An arginine on one of the target's helices is the most distinctive residue of this site, meeting both chains of the starting antibody Fv at once. The target is the Rv2525c-like glycoside hydrolase-like domain-containing protein of Paenibacillus athensensis, possibly a single domain of it. Every structure and binding outcome described here is a computational prediction, and none has been measured.

Target sequence: MRMAVGLDSSVNLERVIKQIVQEGYHFAGRYYCQTDHPKLLTPSEARAISAAGVYIVALWKNGYPSSSGYFTYHTGLEDAQMAYNYAKMIIGQPAATPIYFAVDYDAPLEDARGCISEYFRGIVEGIKAATERHGVQYDIGIYGSASVCETVMNQFTDITYAWLSASPGWSDSREFEKWNLKQGPGTTVSGIDIETVVSNGNGGGFKIG

Starting Fv: VH: QVQLQESGAEVMKPGASVKISCKATGYNFTFYSMEWVKQRPGHGLEWIGEIYPQSGITYYNEKFKGKATFTADTSSNTAYMQLSSLTSEDSAVYYCARLLKVEDYWGQGTTLTVSS VL: DIELTQSPATLSVTPGDSVSLSCRASQSVSVLLHWYQQKSHESPRLLIKYAKYLESGIPSRFSGSGSGTDFTLSINSVETEDFGMYFCQQDLKYPDTFGGGTKLEIK

Folding the sequences together gives this model.
Amino acid sequence: MRMAVGLDSSVNLERVIKQIVQEGYHFAGRYYCQTDHPKLLTPSEARAISAAGVYIVALWKNGYPSSSGYFTYHTGLEDAQMAYNYAKMIIGQPAATPIYFAVDYDAPLEDARGCISEYFRGIVEGIKAATERHGVQYDIGIYGSASVCETVMNQFTDITYAWLSASPGWSDSREFEKWNLKQGPGTTVSGIDIETVVSNGNGGGFKIG
Amino acid sequence: QVQLQESGAEVMKPGASVKISCKATGYNFTFYSMEWVKQRPGHGLEWIGEIYPQSGITYYNEKFKGKATFTADTSSNTAYMQLSSLTSEDSAVYYCARLLKVEDYWGQGTTLTVSS
Amino acid sequence: DIELTQSPATLSVTPGDSVSLSCRASQSVSVLLHWYQQKSHESPRLLIKYAKYLESGIPSRFSGSGSGTDFTLSINSVETEDFGMYFCQQDLKYPDTFGGGTKLEIK
């Protein structure tokens, strides 16, 4: 099995991309979001990462997907439309690559089967609608605990990528083996805090250009 | 606070061209499309098309291809719609709008009157 | 193009009445059907998005339902400020289209 090592970052990587390559990272998880937040992947940054030979993995994280109140069918529809629009129209993300959607808390099973499943039903429908309108297909991923990823992916065949969180104390299904990305320990690169990430070789990274 | 401010009313002769502006404030202009809508009494609301200011990519309703031309100036956060070869059927109120349904915003409307 | 047919064209009611407005699409628009209100000399105002979800600041007397081709906007106990035009709109497929509208007027 060919495992690849990358990172995820809430900070623009343009000025440190050479150091990232030098330290052996093959891909970078970066954020899509609604507002001009510092974490947002920019078109200039995406071109710089790609030109350096590093793959991009897109994670939608808008607002605070860190409690049950965030997750509704309606928010799923909105998040899907906005993530798709940013991916296609702003970044130029290529077809047949995933957008991951974050569940950023240790959700109990009732949330995973309830509000979080309703949210992902909205995601699936929203991505389908945007695909019909714009003609580019993106795969759907989920970031979260092993329990959440397993529960939601079992409910929706359209959700085909899993990114496991490494947050301490979260529920961990050691039997869940269908992950694509697995978050590792935090560290720094040129003074920037990052999380290391391991790929199973099919994390869904893309390049621009 | 998001605001879309359109240029003022226009009175034009048939065959002329007009350029309507829409200045956006209160959000990142390059993150959203700007859409244009025509409203005439008895004809309801008609979607003209949209522009993505970041890329310059446009989508036009086929009814308005050759009639409407969209541009955007990201340095001034202003979208423009030019209407060419005006006829009396172009007399309408024209709105710019941001319609991604997360939060909709509409300009105040620009009244165009085309008369001889 | 996806044609949206609204009925009735005009609906005359007394404040306090409850009403339903219909929008029918010529082909499925999934849940990408939205409702707008427009009062005289004003820009359209989004009321309901994705068939059933209220836009921020819209009173709870408004509700929406439906999916696919048949959609309904309901107003429970009409208030005097509710009189005006109501339009449905789809944005599933280019070009976006609007219904012809329903005028809600005082009886």

Binder residues are marked HC (heavy chain) or LC (light chain) and numbered sequentially along each chain, not by an antibody scheme. Unmarked residues belong to the target. The arginine, R133, forms salt bridges with HC E50 and LC D96 and a hydrogen bond with the backbone of LC D91. Each variant is made from and compared with the baseline, the best design so far.

## Variant 1

HC V102->H / LC Y53->T / LC L92->E gives a large predicted loss. In the baseline, HC V102 rests on M82, LC Y53 on H74, and LC L92 on A129 and E132. A glutamate beside E132 may be repelled, but the variant cannot be placed reliably, and no single replacement can be blamed.

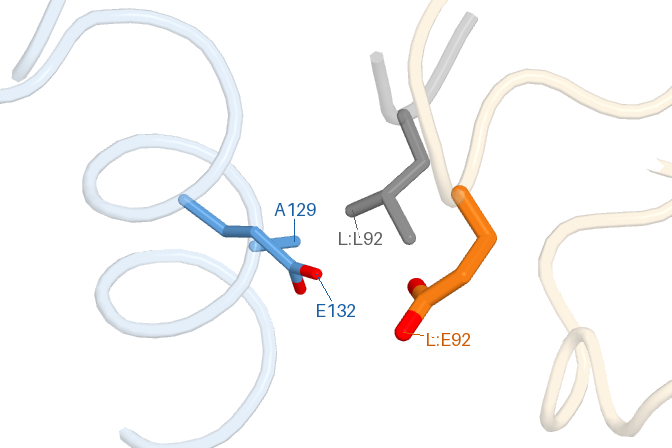
LC L92->E beside A129 and E132, with the old side chain gray, the new one orange and target residues blue. In every panel, a dashed line is a polar contact in that particular model; a bond that most other predictions lack is treated as absent in the text.

## Variant 2

With HC F31->Y, computed binding goes down sharply. The CDR-H1 phenylalanine lies against T35, D36, L40 and Y86, whereas the tyrosine variant has no dependable bound model. Only a hydroxyl is added, which suggests that this partly nonpolar spot lacks the room or a hydrogen-bond partner for it.

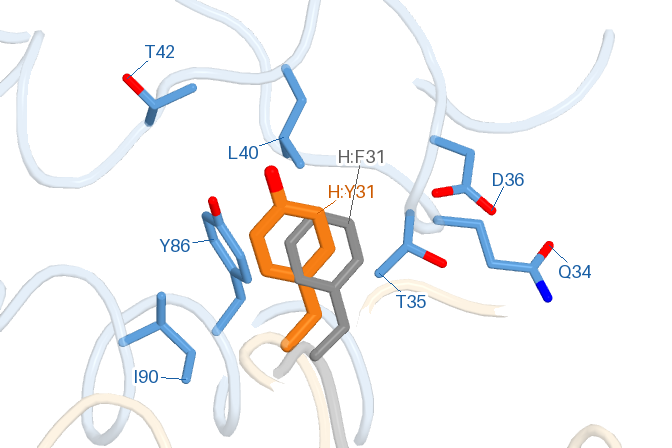
HC F31->Y among target residues including T35, D36, L40, Y86 and I90.

## Variant 3

HC L100->Y / LC K93->I / LC Y94->W brings a large predicted loss. Beforehand, HC L100 grazes N85, LC K93 forms a salt bridge with E132, and LC Y94 lies against R133 and H134. Removing a charge pair while adding two bulkier rings may spoil the fit, but the resulting complex is too uncertain to tell.

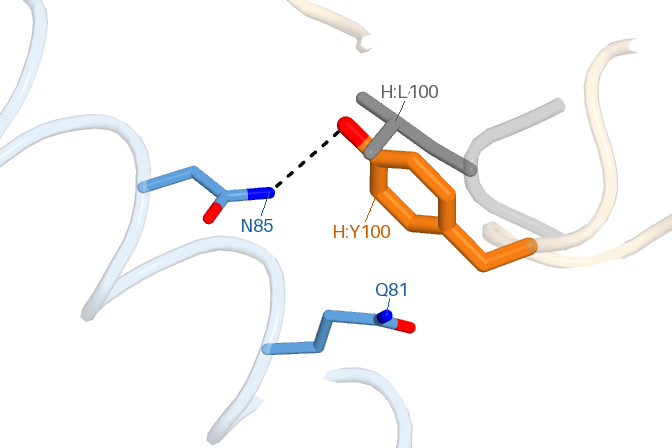
HC L100->Y near Q81 and N85.

## Variant 4

HC T30->P yields a predicted gain and is carried forward. Both threonine and proline only brush I90, so direct contact does not explain it. Nearby, HC F31 and HC Q54 gain packing against I90, and HC S55 gains a hydrogen bond to the M89 backbone, while HC Y52 loses its bond to N85. Proline restricts the backbone and may hold CDR-H1 in a shape that seats these neighbors better.

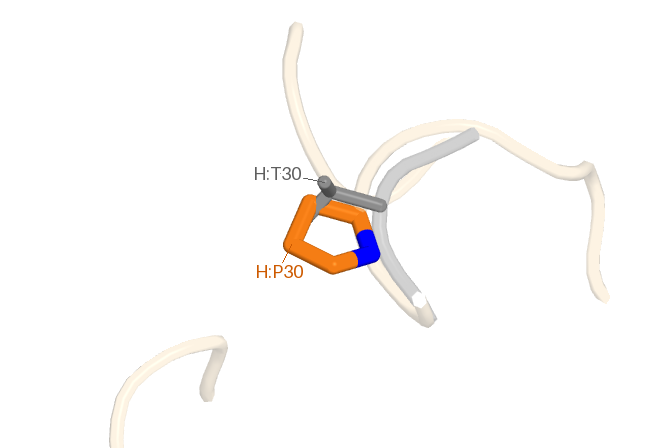
HC T30->P, with no target residue close enough to be drawn.

## Variant 5

After HC N28->H / HC Q54->W / LC V31->K, computed binding goes down steeply. The hydrogen bond from HC position 28 moves from the T35 backbone to D36, and HC W54 keeps the glutamine's contacts with P43 and I90. LC K31 trades the valine's contact with L77 for Y73 and puts a positive charge near R121. That repulsion is a plausible cause, though it is not tested alone.

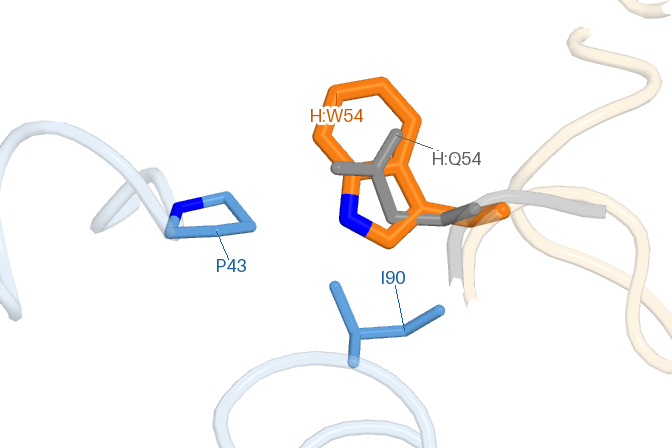
HC Q54->W beside P43 and I90.

## Variant 6

LC L32->G / LC Y53->F / LC Y94->F produces a large predicted loss. In the baseline, LC L32 touches A129, LC Y53 meets Y73 and H74, and LC Y94 meets R133 and H134. Glycine removes a side chain and may loosen CDR-L1, while each phenylalanine drops a hydroxyl. No trustworthy bound structure emerges, and these effects cannot be separated here.

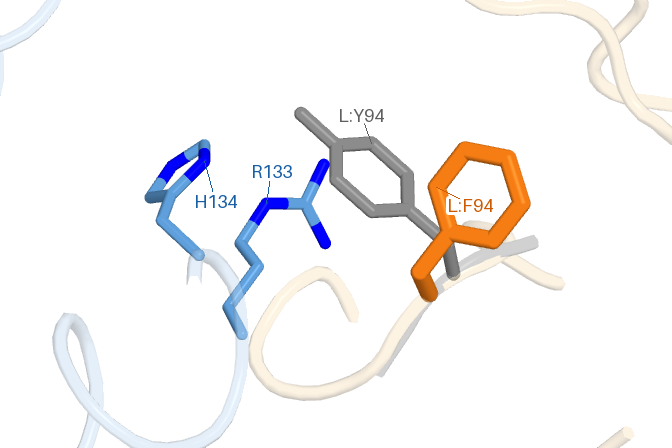
LC Y94->F near R133 and H134, with the variant laid onto the earlier design's pose.

## Variant 7

HC F29->Y leaves computed binding about the same, and the baseline stands. Neither ring makes steady contact with the target. That probably explains why a hydroxyl is tolerated here but not at HC F31, an interface residue in the same loop.

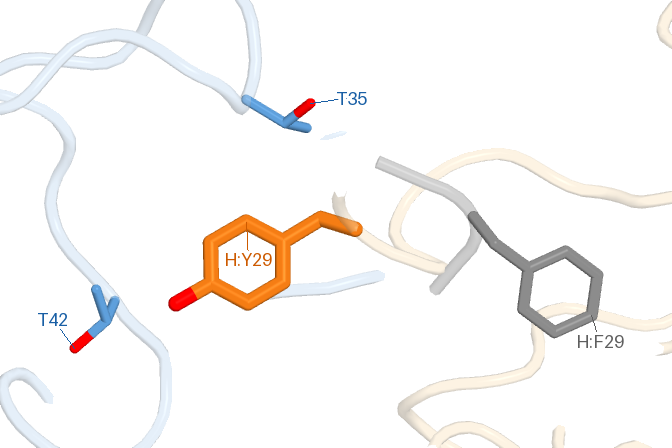
HC F29->Y with T35 and T42.

## Variant 8

HC Y52->S / HC S55->M / HC V102->L results in a predicted loss. In CDR-H2, HC S52 still touches M89, and HC M55 exchanges the hydrogen bond to the M89 backbone for packing against M89, I90 and G92. In CDR-H3, HC L102 reaches E78 as well as M82. The added contacts may fail to repay the lost ring and hydrogen bond.

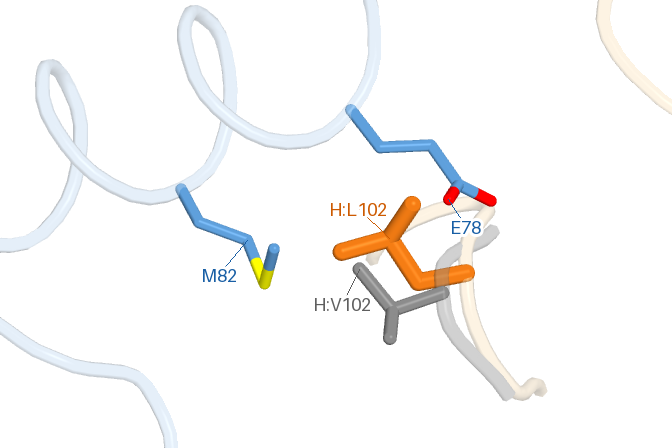
HC V102->L beside E78 and M82.

## Variant 9

Computed binding goes down sharply with LC D96->T. The CDR-L3 aspartate forms a salt bridge with R133, whereas threonine offers only a hydrogen bond. Because a polar contact survives, the negative charge itself appears to matter.

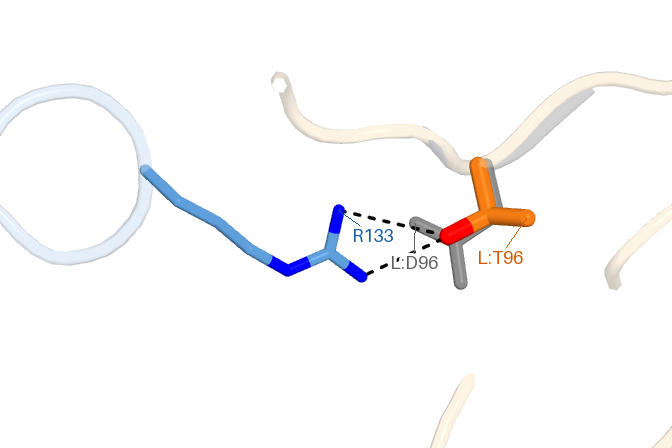
LC D96->T beside R133.

## Variant 10

For HC K101->I / HC V102->I / LC L92->I, the outcome is a predicted loss. HC K101 scarcely reaches E78, while its successor lies against M82, and HC position 102 shifts from M82 to Q34. LC I92 only skims A129, E132 and R133, where leucine packs against the first two. Isoleucine branches close to the backbone and may fit one or more of these positions poorly.

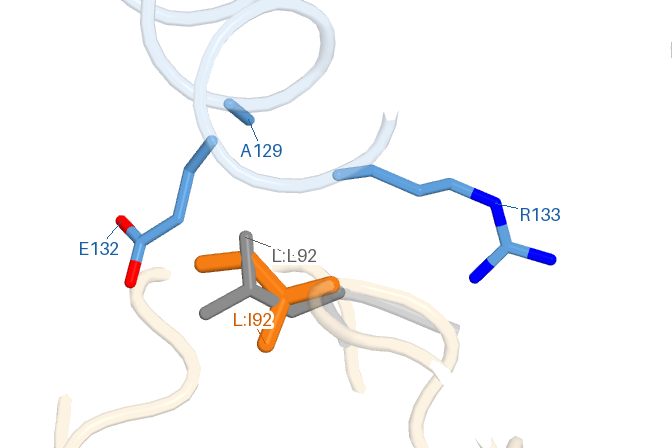
LC L92->I near A129, E132 and R133.

## Variant 11

With LC Y94->F alone, computed binding is essentially unchanged, so the baseline is kept. Phenylalanine preserves the contacts with R133 and H134, and HC Y59 gains one with H134. The hydroxyl seems dispensable, which points to the other replacements, or their combination with this one, as the trouble in variant 6.

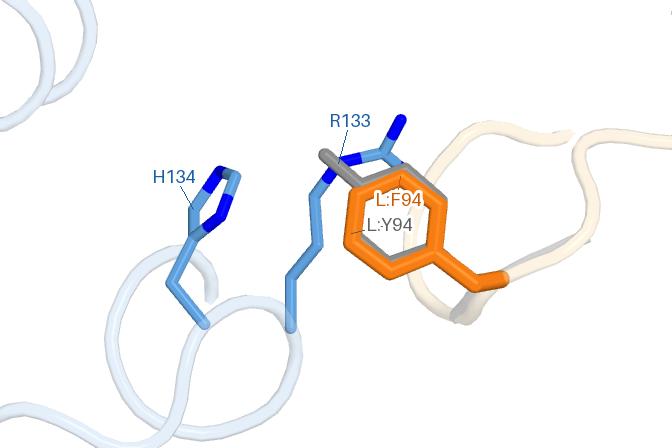
LC Y94->F beside R133 and H134.

## Variant 12

With LC V31->I / LC Y50->D / LC Y94->L, computed binding goes up, and all three enter the baseline. The larger LC I31 keeps L77 and adds Y73, extending a nonpolar contact. LC D50 gives up the tyrosine's contact with L77 to touch and hydrogen-bond with H74, although it sits near the like charge of E78.

LC L94 retains R133 but leaves H134, where HC Y59 gains packing and a hydrogen bond. LC L32 loses its contact with A129. The new bonds to the two histidines may outweigh the costs, but this variant cannot apportion the credit.

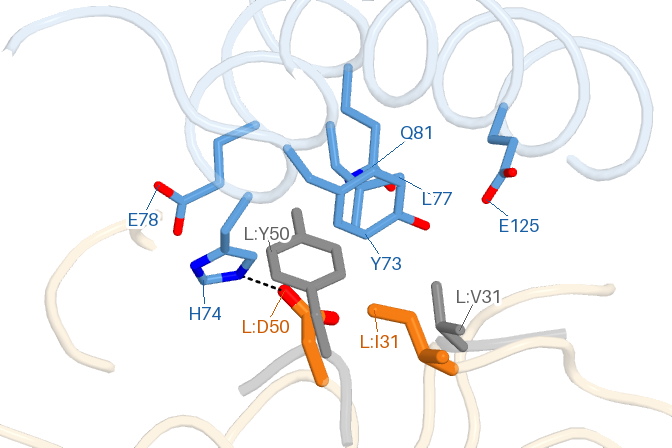
LC Y50->D and LC V31->I near target residues including Y73, H74, L77 and E78.

## Variant 13

A large predicted loss follows HC Y52->F / LC A51->Y / LC D96->T. In the baseline, HC Y52 rests on M89, LC A51 has no steady target contact, and LC D96 pairs with R133. The variant's placement is unreliable. Losing the aspartate could suffice, given variant 9, though the other replacements may contribute.

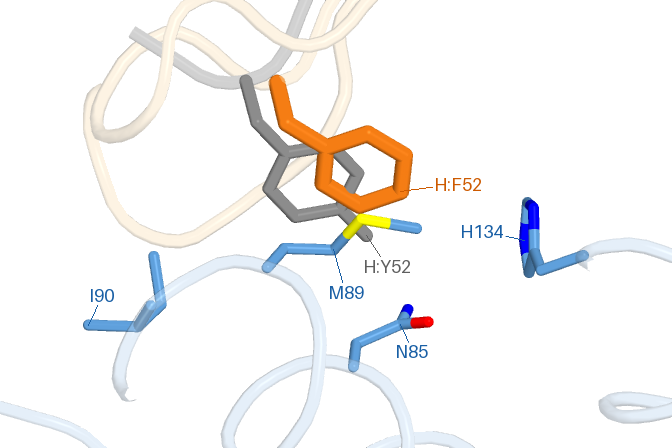
HC Y52->F with N85, M89, I90 and H134.

## Variant 14

LC D50->Y sends computed binding down, and the aspartate stays. The restored CDR-L2 tyrosine lies against L77 and E78 instead of bonding to H74, and LC K49 also loses its contact with H74. HC V102 gains E78 and LC L32 regains A129. This single reversal supports the aspartate's part in variant 12, and suggests that engaging H74 is worth more than the extra packing and the relief of repulsion at E78.

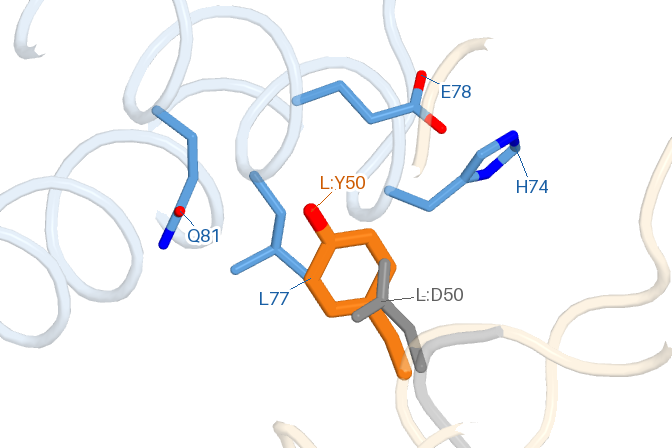
LC D50->Y near H74, L77, E78 and Q81.

## The resulting design

The best design overall is variant 12, which carries HC T30->P / LC V31->I / LC Y50->D / LC Y94->L. It shows a predicted gain over the start, and its interface is modelled with confidence.

Final Fv: VH: QVQLQESGAEVMKPGASVKISCKATGYNFPFYSMEWVKQRPGHGLEWIGEIYPQSGITYYNEKFKGKATFTADTSSNTAYMQLSSLTSEDSAVYYCARLLKVEDYWGQGTTLTVSS VL: DIELTQSPATLSVTPGDSVSLSCRASQSVSILLHWYQQKSHESPRLLIKDAKYLESGIPSRFSGSGSGTDFTLSINSVETEDFGMYFCQQDLKLPDTFGGGTKLEIK

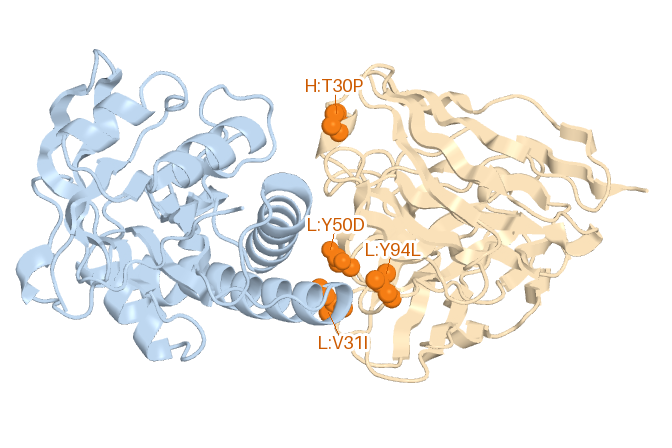
The whole final complex, with the target pale blue, the binder pale orange and side chains that differ from the start as orange spheres.

The predictions favor a binder that meets R133 with acidic side chains at HC E50 and LC D96, of which only the latter is tested. Along L40, Y86, M89 and I90, they favor phenylalanine at HC 31 with proline before it. The HC Y52 ring and the HC S55 hydrogen bond to M89 accompany these, though neither is tested alone. At H74, they prefer a small hydrogen-bonding aspartate at LC 50 to tyrosine. Aliphatic side chains at LC 31, LC 92 and LC 94 complete the modelled interface, with support only from combined replacements.

The predictions argue most clearly against neutralizing LC D96 or adding a hydroxyl to HC F31. More tentatively, they disfavor a positive charge at LC 31 near R121, a negative charge at LC 92 near E132, and trading away hydrogen bonds or salt bridges simply to add nonpolar bulk.